The target was the bacterial small ribosomal subunit protein bS20.

Target sequence: MANIKSAIKRAELNVKQNNRNSAQKSAMRSAIKAFEANPNEELFRAASSSIDKAKSKGLIHKNKASRDKARLASKLAK

Starting minibinder sequence: SEKEMRKKMIKEGNKILKKLRESTRESKAMKEQINEFEDKYPDIGEKYEEAFERAEDILDNIIFLNSQAIILIEAIIEDLKQ

Backbone model:
Amino acid sequence: MANIKSAIKRAELNVKQNNRNSAQKSAMRSAIKAFEANPNEELFRAASSSIDKAKSKGLIHKNKASRDKARLASKLAK
Amino acid sequence: SEKEMRKKMIKEGNKILKKLRESTRESKAMKEQINEFEDKYPDIGEKYEEAFERAEDILDNIIFLNSQAIILIEAIIEDLKQ
Repeated sequence: MANIKSAIKRAELNVKQNNRNSAQKSAMRSAIKAFEANPNEELFRAASSSIDKAKSKGLIHKNKASRDKARLASKLAK
Repeated sequence: SEKEMRKKMIKEGNKILKKLRESTRESKAMKEQINEFEDKYPDIGEKYEEAFERAEDILDNIIFLNSQAIILIEAIIEDLKQ
């Protein structure tokens, strides 16, 4: 029984970590939206950095990171 | 007997773990396939970007929830061995 209660507590802590990962993905998406609303180099660098950080932490797929950065770069070329 | 019943319960618990691990492996493979699909058909990937993003989030949640179920089932099996 003591081992079961410890395992339940561990699962609860893992849920908290997962919530933080969800918040980080949301912050990345907000940075992308900010750039799309007002394309400029400052917001491009911020969004790109957020994408790279999420990729390096394994929060998004490497191919999604590449697609998103390419899409933002094409919008900046205007 | 109690010992034989406990051995049977451990065996059945291990079968549950095997299926959860297989589900996790399959969900990860499906994530790869979805991302390959988006790359292969970029117009479709762009048109339905939000839906693909939500689908990947759902697969990430399945993988995460499987990991929590595994932790708990492993703990039960370990307790039964004591």

Every structure and binding outcome described here came from computation rather than experiment.

## Variant 1: Glu53→Tyr

With Glu53→Tyr, predicted binding came out weaker than for the baseline, the best design so far, which here was the starting sequence. Glu53, in the binder's second helix, had lain against the target's Arg29 and Lys64 and formed salt bridges with both. Tyrosine cannot supply that negative charge, a likely reason for the loss, but the variant could not be placed reliably on the target, so its contacts were unknown.

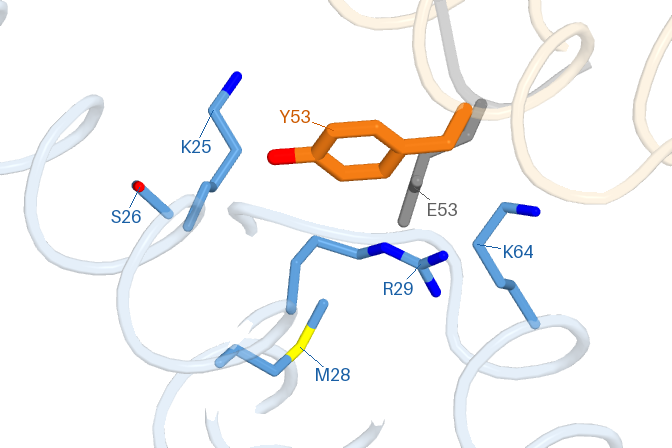
Glu53→Tyr is shown with the old side chain in gray, the new one in orange, and target residues, including Lys25, Arg29 and Lys64, in blue. The close-ups each come from a single predicted structure, whose polar contacts are dashed; some don't hold up in repeat predictions, and the text doesn't count them.

## Variant 2: Arg54→Glu, Ala69→Gly, Asp79→Glu

The binder bearing Arg54→Glu, Ala69→Gly and Asp79→Glu, all in helix 2, was predicted to engage the target about as tightly as the baseline. Glu54 removed a positive charge from beside the target's Arg29 without gaining a partner, and position 69 made no lasting contact in either form. Asp79 had hydrogen-bonded to the backbone of the target's Met1 and rested against its Ile4, whereas Glu79 only grazed Ile4. A gain and a loss may have cancelled, and the mutations were not kept.

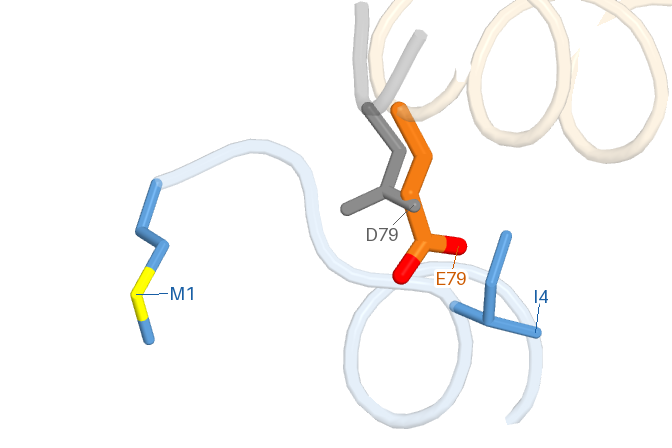
Asp79→Glu is shown beside the target's Met1 and Ile4.

## Variant 3: Glu46→Val, Glu49→Gln, Ile71→Val

In the variant combining Glu46→Val, Glu49→Gln and Ile71→Val in helix 2, computed affinity was maintained. Gln49 replaced a salt bridge to the target's Arg71 with a hydrogen bond, but also removed a negative charge near its Asp68, perhaps an even trade. The valines made only glancing contacts, Val46 with the target's Arg71 and Val71 with its Ala7 and Arg10. The baseline stayed as it was.

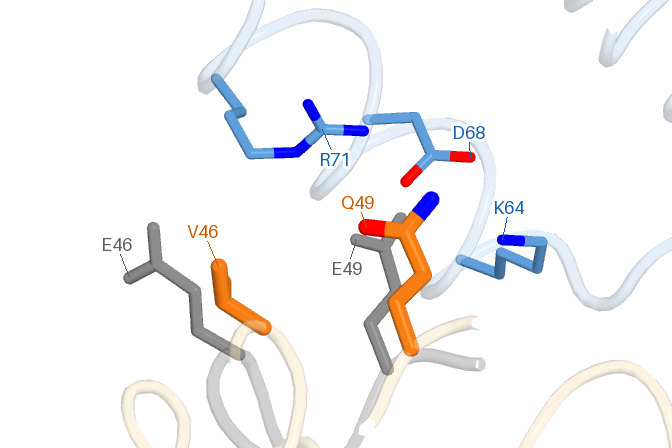
Glu49→Gln and Glu46→Val are shown with the target's Lys64, Asp68 and Arg71.

## Variant 4: Arg54→Trp, Phe64→Ser, Gln68→His

As a result of Arg54→Trp, Phe64→Ser and Gln68→His, predicted affinity decreased. In the baseline's second helix, Phe64 covered the target's Asn14, Val15 and Asn18, while Gln68 touched its Ala11 and hydrogen-bonded to its Asn14. Losing the large aromatic ring was one plausible cause, but the variant gave no dependable bound structure, and the three effects could not be separated.

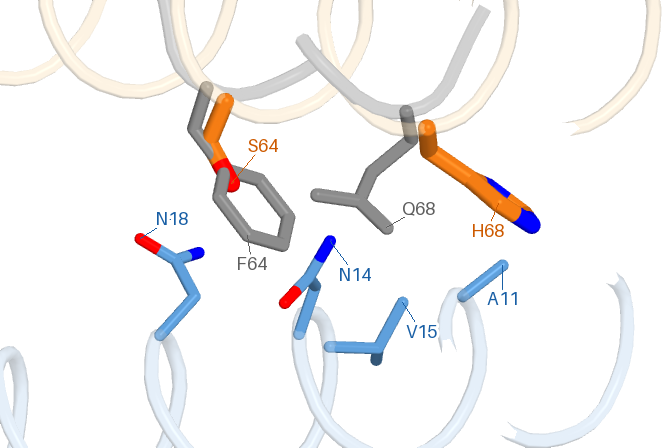
Gln68→His and Phe64→Ser are shown with the target's Ala11, Asn14, Val15 and Asn18.

## Variant 5: Asn61→Gln

After Asn61→Gln, modelled binding moved upward relative to the baseline. Asn61, midway along helix 2, had only brushed the target's Asn18, whereas Gln61 formed a hydrogen bond with it. Glutamine carries the same amide on a chain one methylene longer, which probably supplied the necessary reach. This variant became the baseline.

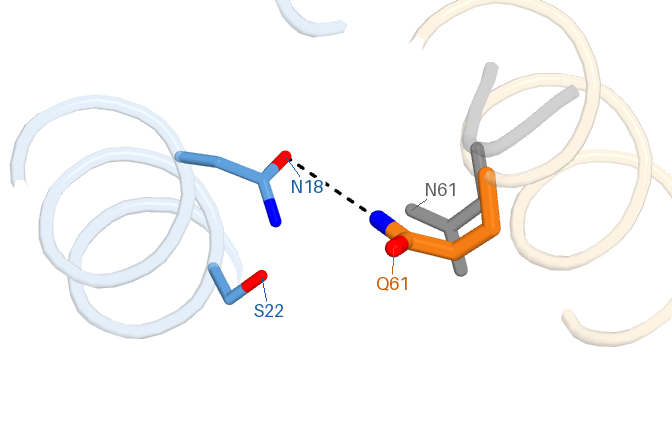
Asn61→Gln is shown near the target's Asn18 and Ser22.

## Variant 6: Asn35→Tyr

With Asn35→Tyr, predicted binding came out far weaker than for the baseline. Asn35, in helix 1, had sat against the target's His61 and hydrogen-bonded to its Arg67 through both side chain and backbone. Tyr35 kept the histidine contact but lost the bonds to the arginine. The site appeared to suit a compact amide much better than a bulky ring.

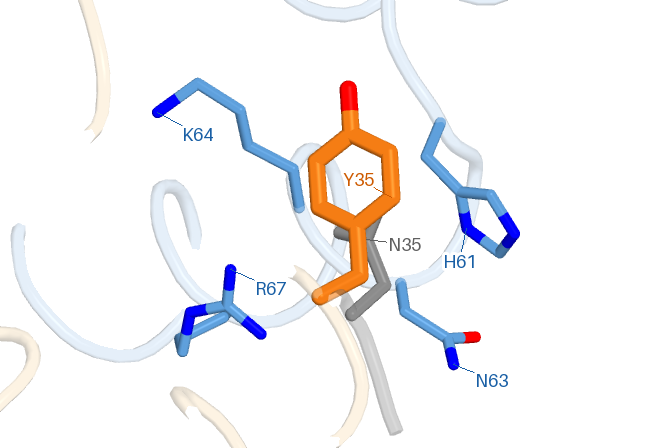
Asn35→Tyr is shown among the target's His61, Asn63, Lys64 and Arg67.

## Variant 7: Glu38→Ala

The binder bearing Glu38→Ala was expected to hold the target about as tightly as the baseline. This helix 1 position lost its salt bridge to the target's Arg67, although alanine still touched that residue. New contacts elsewhere, including a salt bridge from binder Glu49 to target Lys64, may have compensated. The charge seemed dispensable, and the baseline was unchanged.

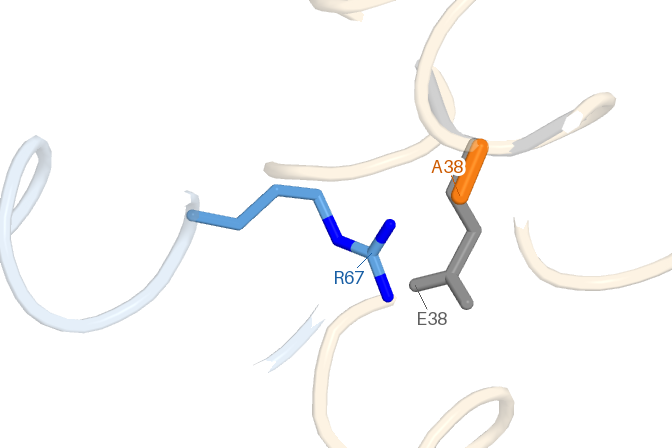
Glu38→Ala is shown beside the target's Arg67.

## Variant 8: Glu12→Gln

The Glu12→Gln variant's predicted affinity increased. Neither side chain at this helix 1 position made a persistent contact with the target, so the contacts did not explain the gain. An effect on the binder's own fold was possible but unproven. Gln12 joined Gln61 in the baseline.

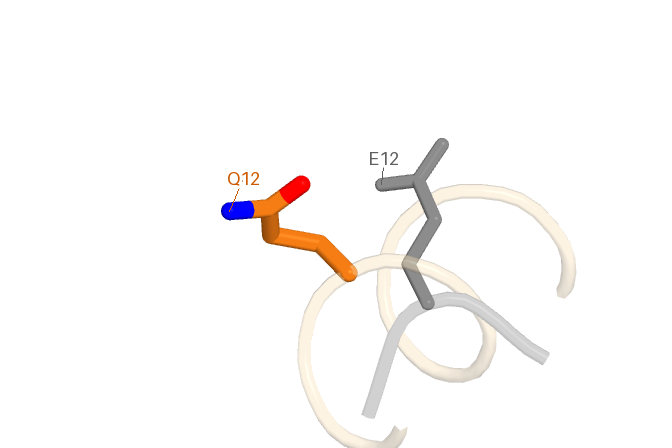
Glu12→Gln is shown with no target residue close enough to draw.

## Variant 9: Ile71→Thr

Following Ile71→Thr, computed affinity held. Ile71 had rested against the target's Ala7, while the smaller, more polar threonine only skimmed that residue and the target's Arg10. Binder Gln68 meanwhile gained contact with the target's Ala11, including a hydrogen bond to its backbone, which may have offset the looser fit. The baseline retained Ile71.

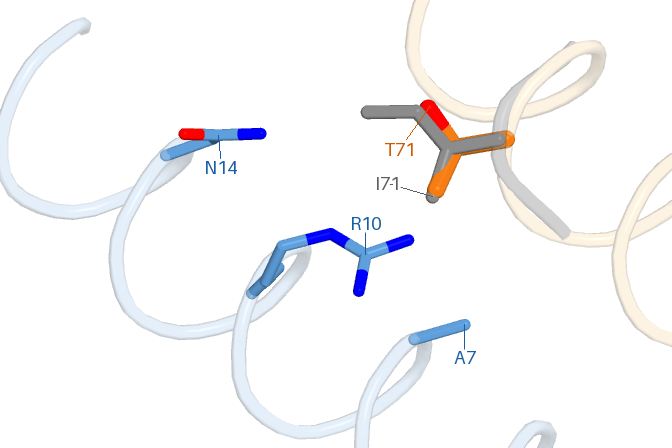
Ile71→Thr is shown with the target's Ala7, Arg10 and Asn14.

## Variant 10: Tyr48→Ile

Modelled binding moved downward after Tyr48→Ile. Neither residue at this helix 2 position consistently touched the target, yet the neighbouring Glu49 lost its salt bridge to target Arg71, and binder Glu38 no longer lay snugly against target Arg67. The tyrosine may have helped hold the binder's helices in position, supporting the interface indirectly.

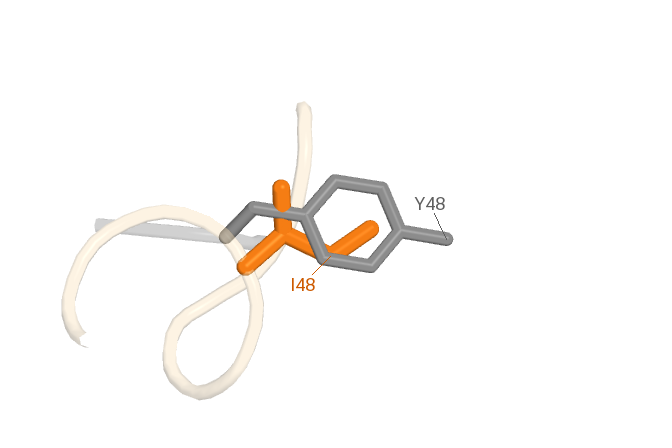
Tyr48→Ile is shown without target residues, none being near enough.

## Variant 11: Gln61→Ser

With Gln61→Ser, computed binding was weaker than for the baseline. The hydrogen bond to the target's Asn18 disappeared, as did the salt bridge between binder Glu53 and target Lys64. Serine can form hydrogen bonds, but it was probably too short to span this gap, as asparagine had seemed to be.

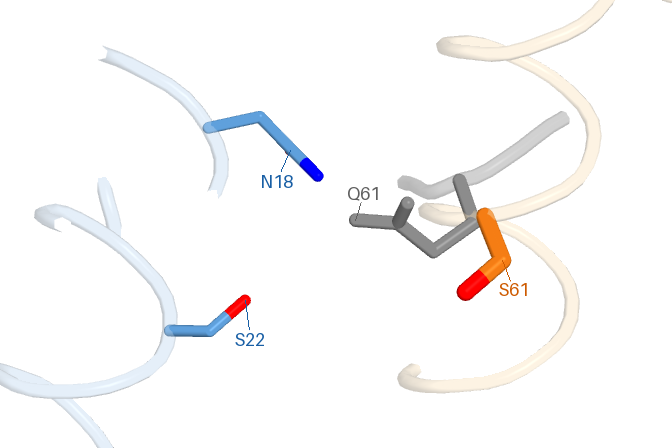
Gln61→Ser is shown near the target's Asn18 and Ser22.

## Variant 12: Gln61→His

The binder bearing Gln61→His was predicted to engage the target less tightly than the baseline. The new histidine made only faint contact with the target's Asn18, without the hydrogen bond. Binder Glu32 also lost its bond to the target's own His61, and binder Glu53 its bridge to target Lys64. A rigid ring apparently could not place a polar group as glutamine's flexible chain had.

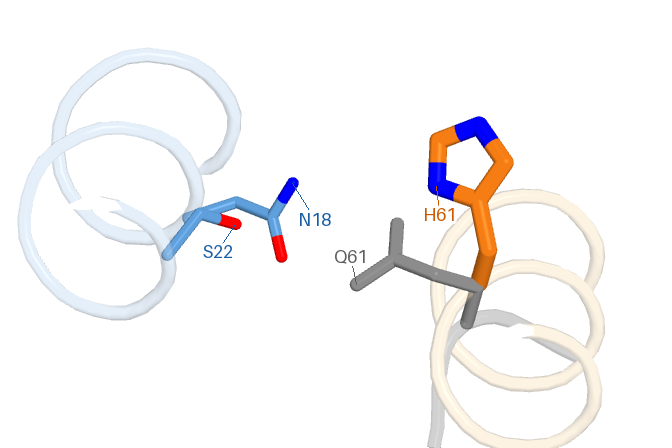
Gln61→His is shown with the target's Asn18 and Ser22.

## Variant 13: Phe64→Val

The Phe64→Val variant's modelled affinity decreased. Valine still met the target's Val15 and Asn18 but no longer reached its Asn14, and binder Gln68 lost its hold on Asn14 as well. Hydrophobic character alone seemed insufficient, probably because a broad ring could cover more of the target helix.

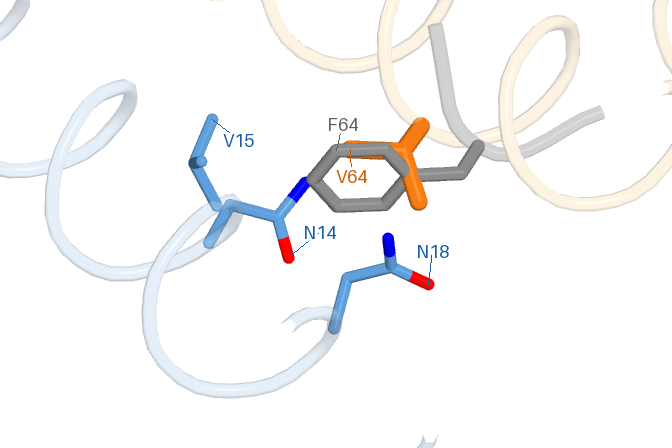
Phe64→Val is shown with the target's Asn14, Val15 and Asn18.

## Variant 14: Gln33→Leu, Tyr48→Ile, Asp79→Glu

As a result of Gln33→Leu, Tyr48→Ile and Asp79→Glu, predicted affinity fell. Binder positions 33, in helix 1, and 48 had no stable target partner before or after. Glu79 stayed against the target's Ile4 but lacked the bond to its Met1 backbone. The bridge from binder Glu49 to target Arg71 vanished, as it had with Tyr48→Ile alone, so that mutation may have been enough to cause the decline.

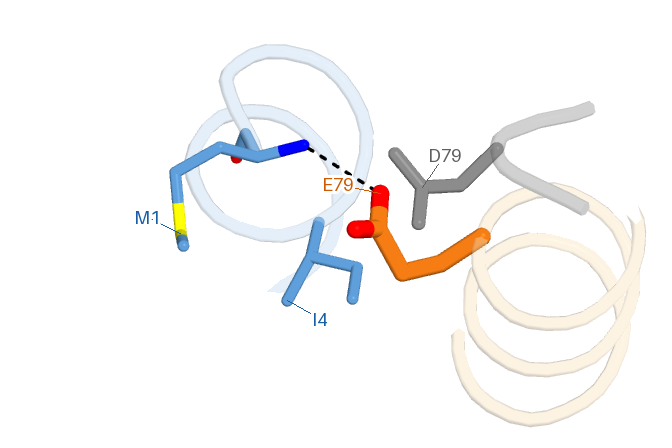
Asp79→Glu is shown with the target's Met1 and Ile4.

## Variant 15: Asp79→Ala

After Asp79→Ala, modelled binding dropped below the baseline. Alanine preserved contact with the target's Ile4, but its methyl group could not hydrogen-bond to the backbone of the target's Met1. That bond may have helped secure the end of helix 2. The inference was tentative, since variant 2 had lost the same bond at no net cost, possibly masked by its other mutations.

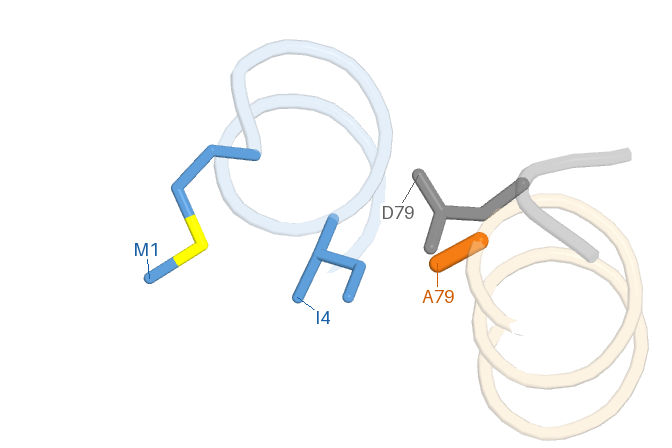
Asp79→Ala is shown beside the target's Met1 and Ile4.

## Variant 16: Glu53→Lys

With Glu53→Lys, predicted binding came out far weaker than for the baseline. The salt bridges to the target's Arg29 and Lys64 were gone, and the new lysine pressed its positive charge close to that arginine. Together with the tyrosine result, this suggested that the basic patch needed an acidic partner, and that reversing the charge cost more than removing it.

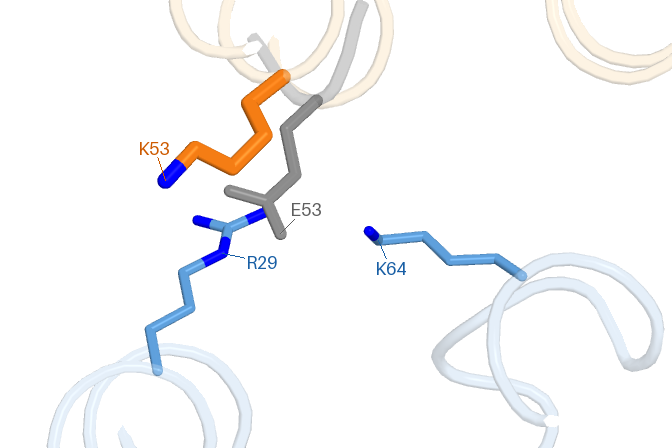
Glu53→Lys is shown with the target's Arg29 and Lys64.

## Variant 17: Glu46→Phe, Glu49→Pro, Gln61→Met

The binder bearing Glu46→Phe, Glu49→Pro and Gln61→Met was expected to bind less tightly than the baseline. Phe46 found no regular partner, Pro49 lost the salt bridge to the target's Arg71, and Met61 lost the hydrogen bond to its Asn18. Proline tends to disrupt helices, and methionine offers length without an amide, so either could have contributed, but neither was tested alone.

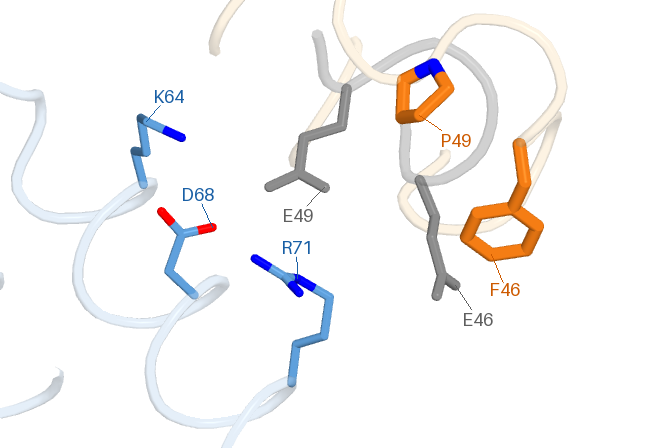
Glu49→Pro and Glu46→Phe are shown with the target's Lys64, Asp68 and Arg71.

## Variant 18: Glu38→Ala, Gln68→Leu, Ala69→Gly

In the variant combining Glu38→Ala, Gln68→Leu and Ala69→Gly, computed affinity increased. Ala38 again touched the target's Arg67 without a salt bridge, and Gly69 had no enduring contact. Position 68 exchanged a hydrogen bond with the target's Asn14 for nonpolar contact with its Ala11. Leucine against alanine was a plausible hydrophobic gain, and Glu38→Ala alone had been neutral on an earlier baseline, but no variant isolated Gln68→Leu. All three mutations entered the baseline together.

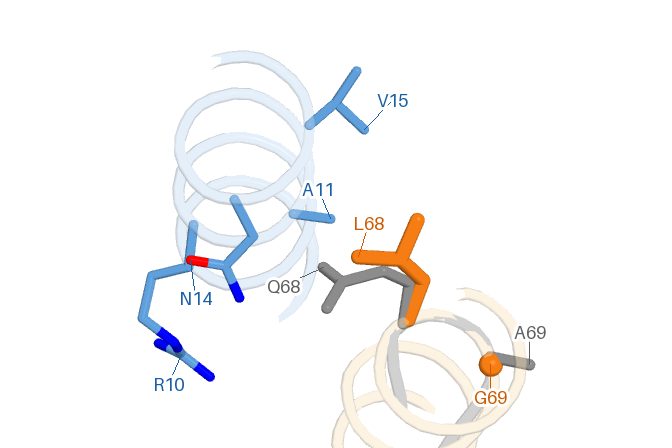
Gln68→Leu and Ala69→Gly are shown with the target's Arg10, Ala11, Asn14 and Val15.

## Variant 19: Ala38→Lys

As a result of Ala38→Lys, predicted affinity decreased. Lysine lay against the target's Arg67, as alanine had, but brought a like charge with it. Binder Asn35 lost its backbone hydrogen bond to that arginine, and binder Glu53 its bridge to target Lys64. Since glutamate and alanine had both been tolerated here, repulsion was the likely cause. Ala38 was retained.

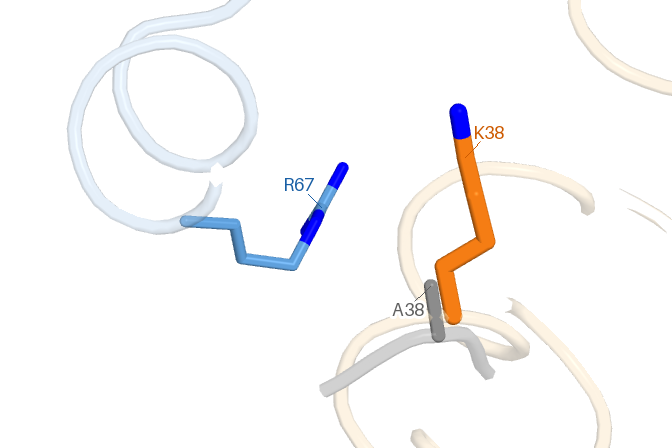
Ala38→Lys is shown beside the target's Arg67.

## The final design

The best design overall was variant 18, carrying Glu12→Gln, Glu38→Ala, Asn61→Gln, Gln68→Leu and Ala69→Gly. Its predicted binding was far better than that of the starting design, and its interface was modelled with confidence.

Final sequence: SEKEMRKKMIKQGNKILKKLRESTRESKAMKEQINEFADKYPDIGEKYEEAFERAEDILDQIIFLNSLGIILIEAIIEDLKQ

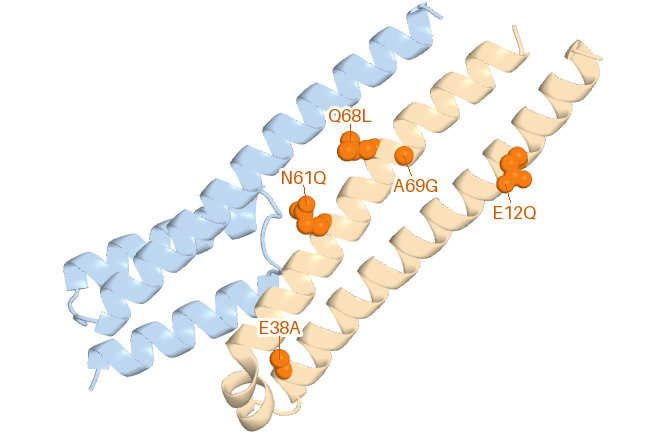
The whole final complex is shown with the target in pale blue, the binder in pale orange, and the side chains that differ from the start as orange spheres.

## What the target wanted from a binder

The predictions favored acidic side chains opposite the target's basic residues. The clearest case was binder Glu53, which bridged the target's Arg29 and Lys64. Binder Asp39, Asp57 and Asp60 also formed salt bridges, though they were never varied, and Glu49 paired with target Arg71. Near target Arg67, the preference was for a compact asparagine at binder position 35, with either alanine or glutamate at 38.

Along the rest of helix 2, the predictions favored glutamine at 61 to reach target Asn18, a broad phenylalanine at 64 and, less certainly, aspartate at 79 for the target's amino terminus. Between them, binder Leu68, Ile71, Leu72 and Ala75 formed a nonpolar strip against the target's Ile4, Ala7, Ile8 and Ala11. Away from the contacts, binder Gln12 and Tyr48 were preferred for reasons that remained unclear.

The changes to avoid, by these predictions, were a positive charge at binder position 38 or 53, a bulky ring at 35 or 53, a smaller side chain at 64, and a residue at 61 unable to make glutamine's hydrogen bond.